Designing a minibinder against Colicin-D

The target is Colicin-D from Serratia rubidaea.

Target sequence: MSNERNGGDQPGNELGWYAYPGDSQNAERELGKRLDKKFKHAAEFGIADTQKNHAALIKFRDAVTAHLTDRDTIKWGTYLPIKDSTVFFNTKTKNVVVLSGDNHFVSGWRLQEGTQQYKKCIEQGILG

Starting binder sequence: DLEEKIQAILAKRGSPKELFREMAKLISGMSKEEKREAFRLFQELYIKKLKEEGSDSKEIQKVASEILTYRAKFLNNDDNIEDILN

Predicted structure:
């Protein structure tokens, strides 16, 4: 019997990746801290801003959200440094976004074709 | 046995697209999670076959990338495989 619960491999369709228990303002603040820490990757998601400020972080958050809801993004692989992590790989941009086992943002960047990291990711679903 | 059925598909002559089409037909009735595991196994076995046939790393990566693209289309859209692969 077919099990057709939900569509794609996109976490935006399956997961509330913004969510932290108990407080939406705390959840947004904690995500902002994580994005701030990883802002060095923002350009790879199309963010032209070079200064890290509130507006640029919102653009980065929106770009990560767009990645996670993109029809070309698949749930594919594990990020070895983080137990139970999930890699969300976009087949067109070659960007990845990594979520923890609790679906919290860990990081994101563009995989470079020709590297061992890219090779292991697309062939085996192993990142890190 | 899923692995045996996947090996039978991989034994056929065909492009990655044609072999993926056969794989999609095989698993069309499975749950989303079962489809993910089946595709993982399909890609593992396909890459193993290509290595045994002496394919170089560049070709293997091209095929792996192509299969992931088909997977995205198949799992993130309707299950109309003919529209997806046409």
């Amino acid at each position: 019997m077919s099990n057709e619960r939900n569509g794609g491999d996109q976490p935006g369709n399956e997961l509330g990746w913004y969510a932290y228990p108990g407080d939406s303002q705390n959840a947004e603040r904690e995500l902002g801290k994580r994005l701030d820490k990883k802002f060095k990757h923002a350009a790879e998601f199309g963010i032209a801003d070079t200064q890290k400020n509130h507006a640029a972080l919102i653009k980065f958050r929106d770009a990560v959200t767009a990645h996670l809801t993109d029809r070309d993004t698949i749930k594919w692989g594990t990020y070895l440094p983080i137990k139970d992590s999930t890699v969300f790989f976009n087949t067109k941009t070659k960007n990845v976004v990594v979520l923890s086992g609790d679906n919290h943002f860990v990081s994101g960047w563009r995989l470079q074709e020709g590297t061992q990291q890219y090779k292991k990711c697309i062939e085996q679903g192993i990142l890190g | 046995d899923l692995e045996e059925k996947i090996q039978a598909i991989l034994a056929k002559r065909g492009s990655p697209k044609e072999l993926f089409r056969e794989m999609a037909k095989l698993i069309s009735g499975m749950s989303k999670e079962e489809k993910r595991e089946a595709f993982r196994l399909f890609q593992e076995l396909y890459i193993k076959k290509l290595k045994e046939e002496g394919s170089d790393s560049k070709e293997i990566q091209k095929v792996a990338s192509e299969i992931l693209t088909y997977r995205a289309k198949f799992l993130n859209n309707d299950d109309n495989i003919e529209d997806i692969l046409n």

All structures and binding outcomes described here are computed predictions, not measurements.

The first mutant of the binder, Ile60→Ala/Leu68→Val, has far lower predicted affinity than the start. In the binder's fourth helix, Ile60 originally rests against target Glu123, while Leu68 sits in a hydrophobic patch formed by target Ile74, Trp76, Phe89 and Ile122. Shortening both probably leaves gaps, and the mutant cannot be placed reliably on the target.

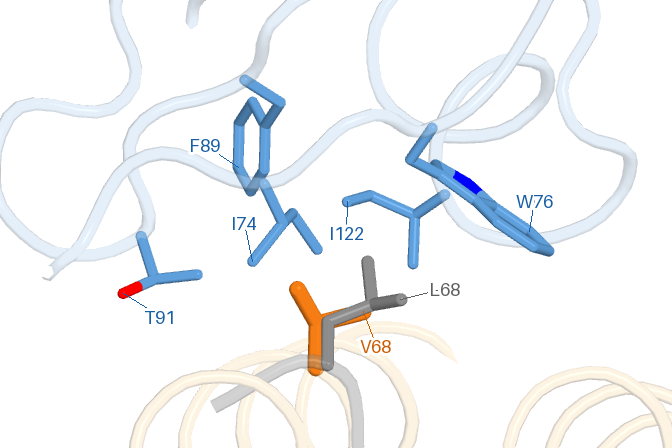
Binder Leu68→Val is shown with the old side chain gray, the new one orange, and target Ile74, Trp76, Phe89 and Ile122 blue. Throughout, dashed lines are the polar contacts of just the one model drawn; some don't hold up in repeat predictions, and the text doesn't count them.

Arg40→Leu/Ile47→Met/Ala64→Ile also lowers predicted affinity sharply. In the start, Arg40 and Ile47 of the binder's third helix lie against target Trp76 and Glu123 respectively, and binder Ala64 fits against target Ile122 and Glu123. Isoleucine may be too bulky for alanine's space, but without a dependable complex the cause stays open.

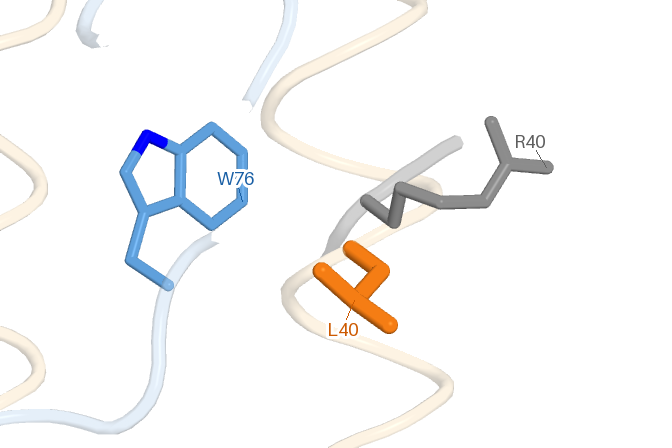
Binder Arg40→Leu is shown beside target Trp76.

With Met30→Phe/Lys32→Phe/Gln61→Thr, predicted affinity is about the same, so the start remains the running best. Binder loop position 30 makes no lasting contact either way, while Phe32 settles against target Gly8 and Asp9. Thr61 trades glutamine's packing against target Lys119 and Ile122 for contact with target Tyr118 and hydrogen bonds to Lys119 and Glu123. Binder Ile60 leaves that glutamate, so gains and losses may cancel.

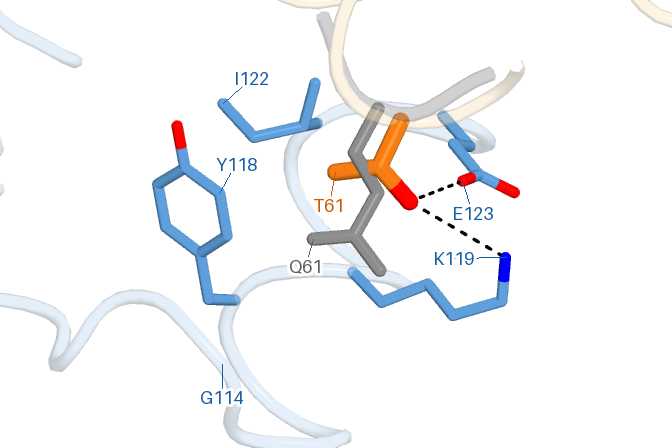
Binder Gln61→Thr appears with target Tyr118, Lys119, Ile122 and Glu123.

Ile47→Ala/Thr69→Val/Arg71→Trp gives higher predicted affinity and becomes the running best. Binder Arg71 forms a salt bridge with target Asp9, bonds to the target Lys75 backbone and touches target Trp76; the new tryptophan instead lies against target Ile74. Binder Ala47 still meets target Glu123, and position 69 still only grazes target Thr91. Elsewhere, binder Phe39 reaches target Trp76, and binder Lys32 and Arg36 gain hydrogen bonds to the target backbone. A large ring plausibly suits the hydrophobic patch, though no substitution is tested alone.

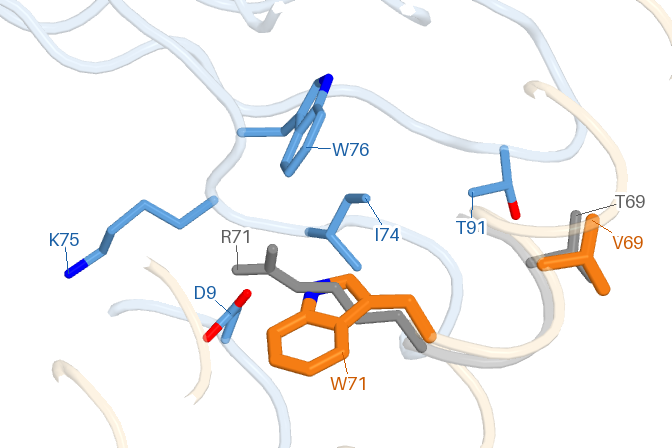
Binder Arg71→Trp/Thr69→Val appears with target Asp9, Ile74, Lys75, Trp76 and Thr91.

Made on this new background, Lys32→Arg/Arg36→Glu has lower predicted affinity. Both original third-helix residues form salt bridges with target Asp9. Afterwards, binder Arg32 has no stable partner, and Glu36 pairs with target Lys75. Relieving the repulsion between binder Arg36 and that lysine looks attractive, but apparently does not repay the loss of the aspartate.

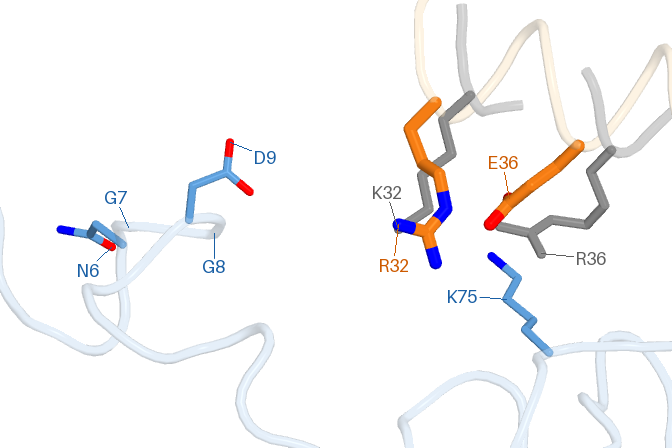
Binder Lys32→Arg/Arg36→Glu is drawn with target Asn6, Gly8, Asp9 and Lys75.

For Leu68→Val/Leu75→Phe, predicted affinity is far lower, and no convincing complex emerges. Binder Leu75, in the fourth helix, normally touches target Asp9 and makes backbone hydrogen bonds with target Gly7 and Gly8. Phenylalanine might disturb that loop, but the recurrence of Val68 suggests that the binder again underfills the hydrophobic patch.

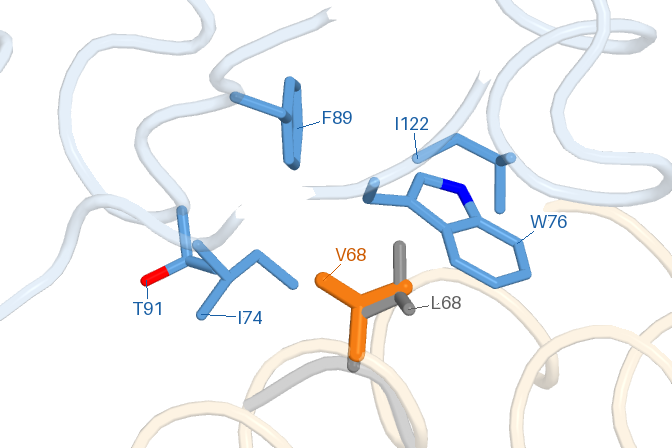
Binder Leu68→Val is drawn with target Ile74, Trp76, Phe89 and Ile122.

Phe39→Leu/Phe74→Ile/Leu75→His leaves predicted affinity essentially unchanged and is not kept. Binder Leu39 preserves contact with target Trp76, and His75 still touches target Asp9, though without the backbone hydrogen bonds. Binder position 74 gives up only a glancing contact with target Asn6. New links, from binder Glu33 to target Lys75 and binder Trp71 to target Asp9, may offset the losses.

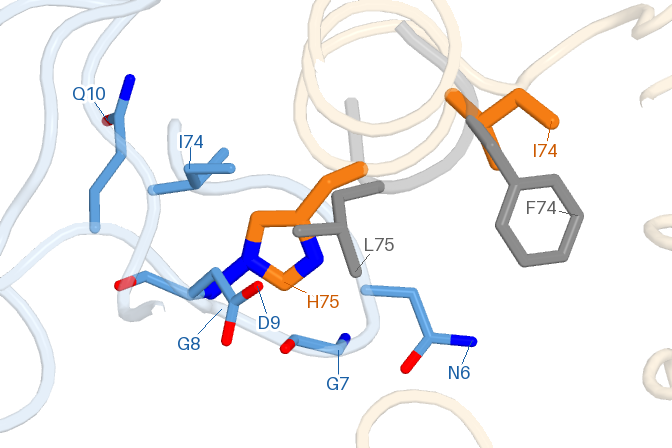
Binder Leu75→His/Phe74→Ile is shown with target Asn6, Gly7, Gly8 and Asp9.

Ile60→Lys/Phe74→Ile brings a large drop in predicted affinity. Binder position 60 exchanges packing against target Glu123 for a positive charge near target Lys119, and binder Gln43 and Ala47 also lose that glutamate. Ile74 makes no lasting contact and is tolerated in the previous mutant, so the new lysine is the likelier cause.

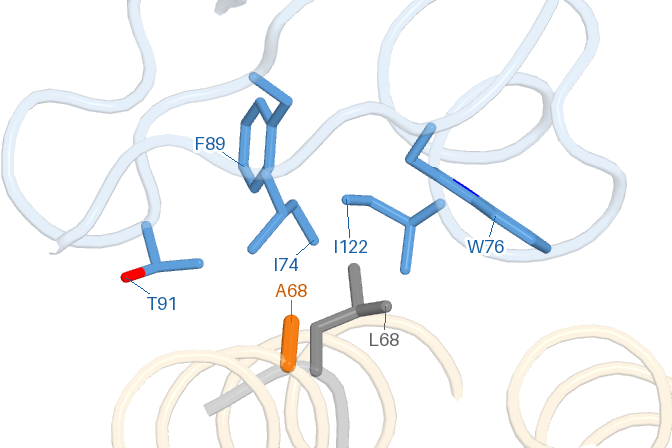
Binder Ile60→Lys is shown with target Lys119 and Glu123.

Wait — the mutant Arg40→Gly/Leu68→Ala comes before this one, so the document restarts below with the order corrected.

Designing a minibinder against Colicin-D

The opening and the first seven mutants stand as above, and the eighth is Arg40→Gly/Leu68→Ala, whose predicted affinity is far lower, with no reliable placement on the target. Both original binder side chains touch target Trp76, and the substitutions remove most of their bulk. Glycine may also destabilize the third helix. The close-up just above in fact shows Leu68→Ala with target Ile74, Trp76, Phe89 and Ile122, and Ile60→Lys/Phe74→Ile is the ninth mutant.

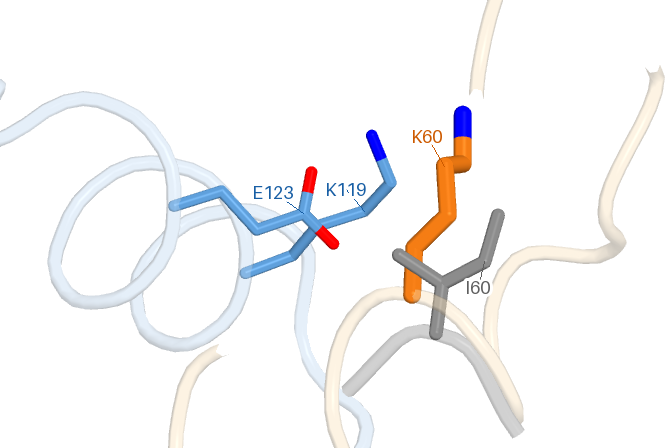
Binder Ile60→Lys is shown with target Lys119 and Glu123.

Leu68→Phe/Phe74→Ile likewise has far lower predicted affinity, and its binding arrangement is uncertain. Since binder Phe74 only brushes target Asn6, suspicion falls on position 68. A rigid ring may fit the hydrophobic patch no better than the undersized valine and alanine, which suggests that shape matters as well as hydrophobicity.

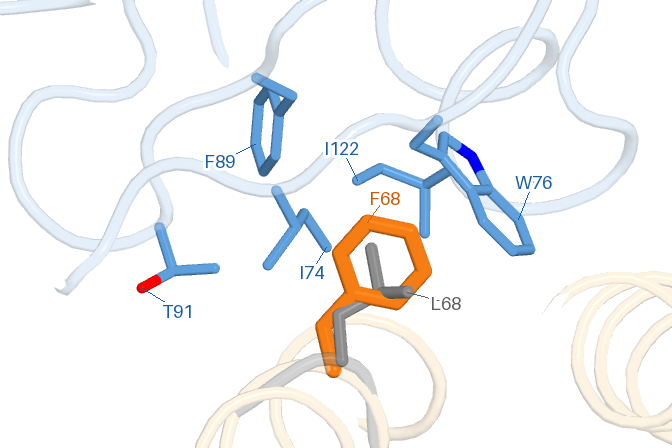
Binder Leu68→Phe appears with target Ile74, Trp76, Phe89 and Ile122.

Trp71→Asp/Phe74→Leu lowers predicted affinity. Where binder Trp71 covers target Ile74, aspartate only skims target Ile74 and Trp76, and binder Leu74 has no lasting partner. The binder also loses the Lys32 salt bridge and the Arg40 packing. A short, charged side chain is probably a poor cover for this nonpolar surface.

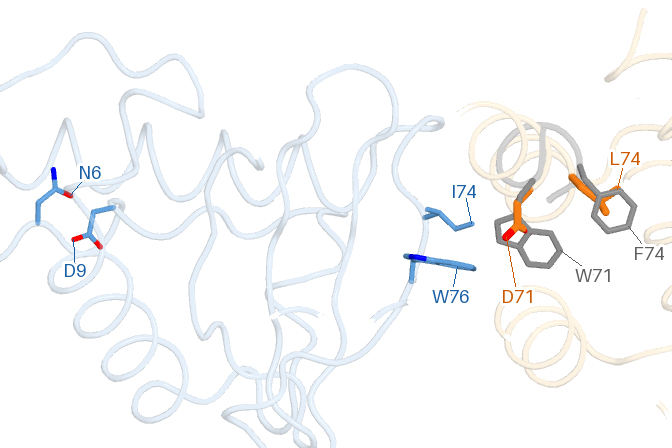
Binder Trp71→Asp/Phe74→Leu appears with target Asn6, Asp9, Ile74 and Trp76.

With Lys35→Thr/Gln61→Ser/Leu68→Phe, predicted affinity falls steeply. In the running best, Lys35 hydrogen-bonds to target Asn6, and Gln61 lies against target Tyr118, Lys119 and Ile122. The mutant gives no trustworthy complex; binder Phe68 is again a suspect, although the two shorter side chains may contribute.

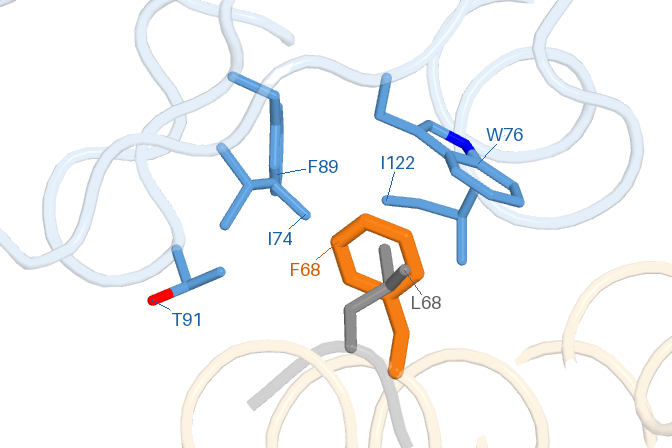
Binder Leu68→Phe is drawn with target Ile74, Trp76, Phe89 and Ile122.

Arg36→Asn/Phe39→Tyr/Ala47→Glu is also far lower in predicted affinity. The binder loses the charge that pairs with target Asp9, adds a hydroxyl beside target Trp76 and puts an acid next to target Glu123. Any of these could hurt, and the modelled complex is too uncertain to separate them.

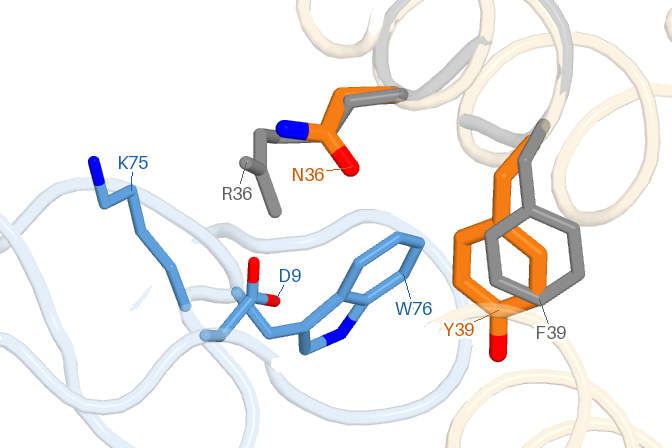
Binder Arg36→Asn/Phe39→Tyr, superimposed on the earlier design's pose, is shown with target Asp9, Lys75 and Trp76.

Lys32→Met/Gln61→Glu raises predicted affinity and is carried forward as the running best. Binder Met32 gives up lysine's bonds to target Asn6, Gly8 and Asp9. Binder Glu61 stays against target Tyr118 and Lys119 and adds a hydrogen bond to the target Gly114 backbone, while binder Ser57 gains one to target Lys119. A negative charge near that lysine may explain the gain, but Met32 could share the credit.

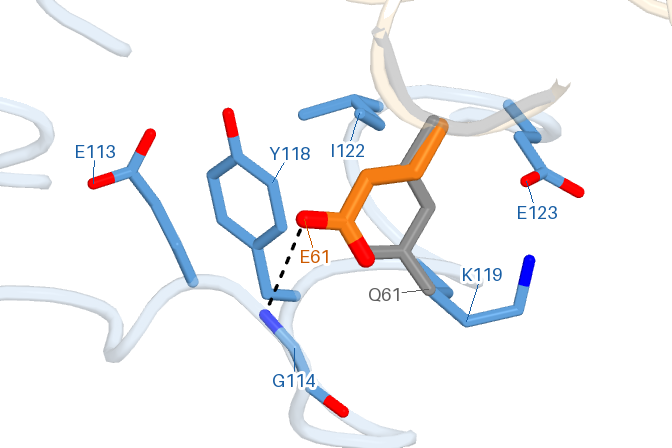
Binder Gln61→Glu is shown with target Gly114, Tyr118, Lys119 and Ile122.

Gln43→Asn/Glu61→Gly/Asn76→Tyr has far lower predicted affinity than this design, with no well-defined complex. Binder Gln43 normally touches target Trp76 and Glu123 and bonds to the target Ile122 backbone, while binder Asn76 bonds to the backbone of target Arg71. Such bonds depend on reach and geometry, so disturbing both while removing the Glu61 side chain probably undoes several anchors.

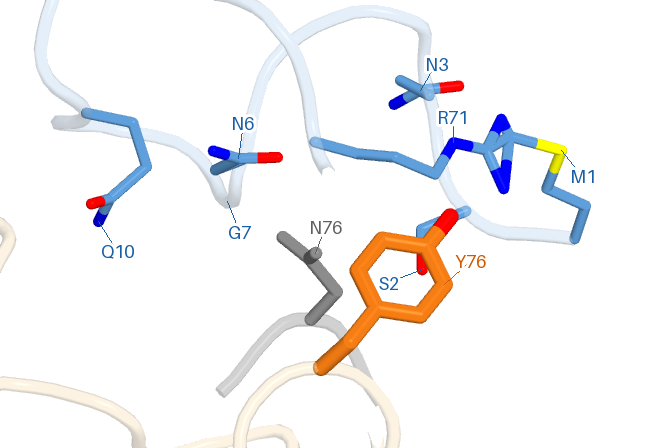
Binder Asn76→Tyr appears with target Asn6, Gly7, Gln10 and Arg71.

For Arg36→Glu/Glu61→Ile, predicted affinity is lower. Binder position 36 again switches its salt bridge from target Asp9 to Lys75. Binder Ile61 retains packing against target Tyr118 and Lys119, but its side chain cannot hydrogen-bond to target Gly114. The binder shifts and loses its Ser57 bond too, so both substitutions may carry a cost.

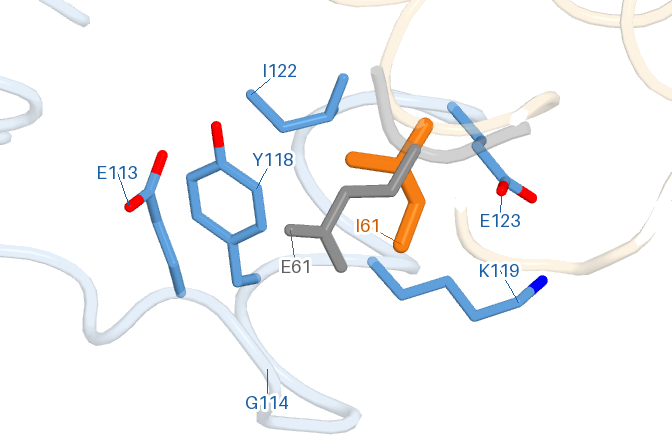
Binder Glu61→Ile appears with target Gly114, Tyr118 and Lys119.

Met32→Arg/Glu61→Ile yields far lower predicted affinity, even though binder Arg32 gains a salt bridge with target Asp9 and a bond to the target Gly8 backbone. The hydrogen bonds to target Gly114 and Lys119 disappear again, and binder Ala64 leaves target Ile122 and Glu123. These losses may outweigh the gains, though they do not clearly explain the size of the drop.

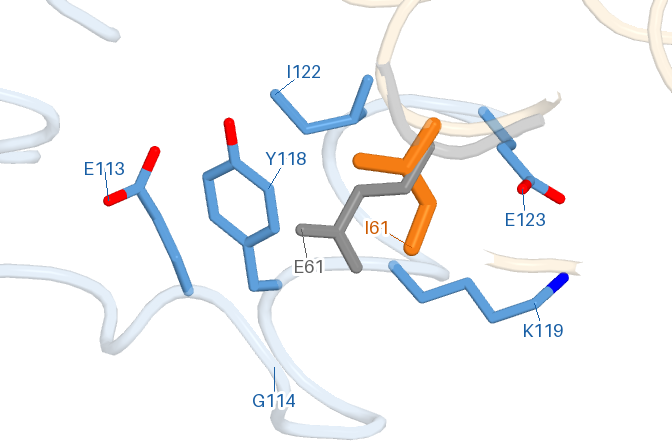
Binder Glu61→Ile is drawn with target Gly114, Tyr118, Lys119, Ile122 and Glu123.

Met32→Arg/Arg36→Glu lowers predicted affinity. Binder position 32 has no stable contact before or after, and Glu36 pairs with target Lys75 instead of Asp9. As in every mutant carrying Glu36, binder Leu75 also loses target Asp9, suggesting that Arg36 helps hold that target loop against the binder.

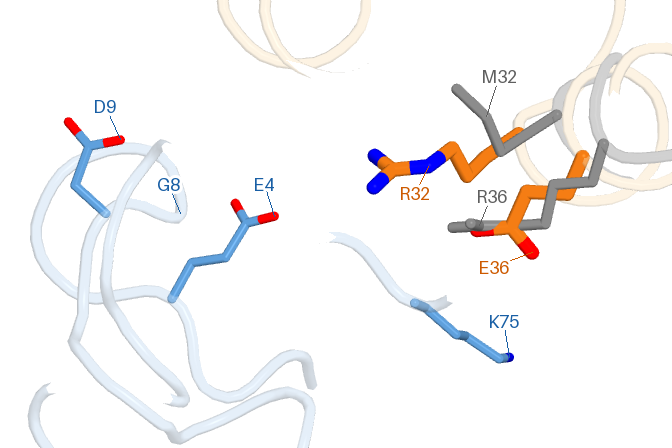
Binder Arg36→Glu/Met32→Arg is drawn with target Glu4, Gly8, Asp9 and Lys75.

The best design overall carries Lys32→Met/Ile47→Ala/Gln61→Glu/Thr69→Val/Arg71→Trp. Its predicted affinity is far higher than the start's, and its interface is modelled with confidence.

Final binder sequence: DLEEKIQAILAKRGSPKELFREMAKLISGMSMEEKREAFRLFQELYAKKLKEEGSDSKEIEKVASEILVYWAKFLNNDDNIEDILN

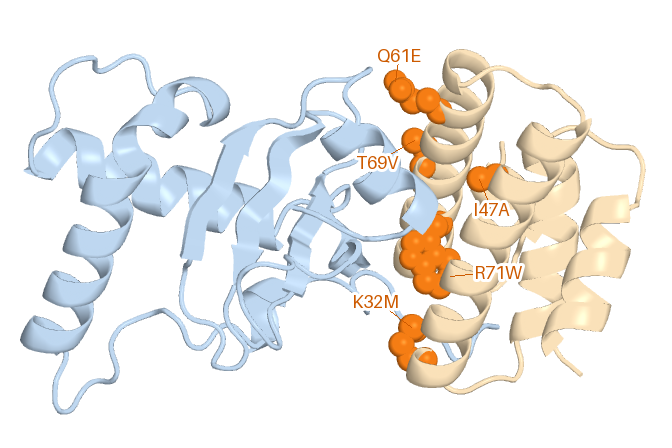
The final complex shows the target in pale blue and the binder in pale orange, with side chains that differ from the start as orange spheres.

The predictions favor a binder whose third and fourth helices cover target Ile74, Trp76, Phe89 and Ile122. On the binder, that means leucine at 68, a large hydrophobic side chain such as tryptophan at 71, and Arg40, Gln43 and phenylalanine or leucine at 39 around the target tryptophan. Near target Glu123, they favor isoleucine at binder position 60 and small residues at 47 and 64. The preferred polar anchors are binder Arg36 for target Asp9, binder Glu61 and Ser57 for target Gly114 and Lys119, and binder Asn76 for target Arg71.

Because substitutions always come in groups, what to avoid is an inference. The predictions disfavor shrinking or enlarging binder Leu68, lysine at 60, an acid at 36 or 71, and isoleucine at 61. They also suggest that a new salt bridge at the edge is poor compensation for disturbing established packing and hydrogen bonds.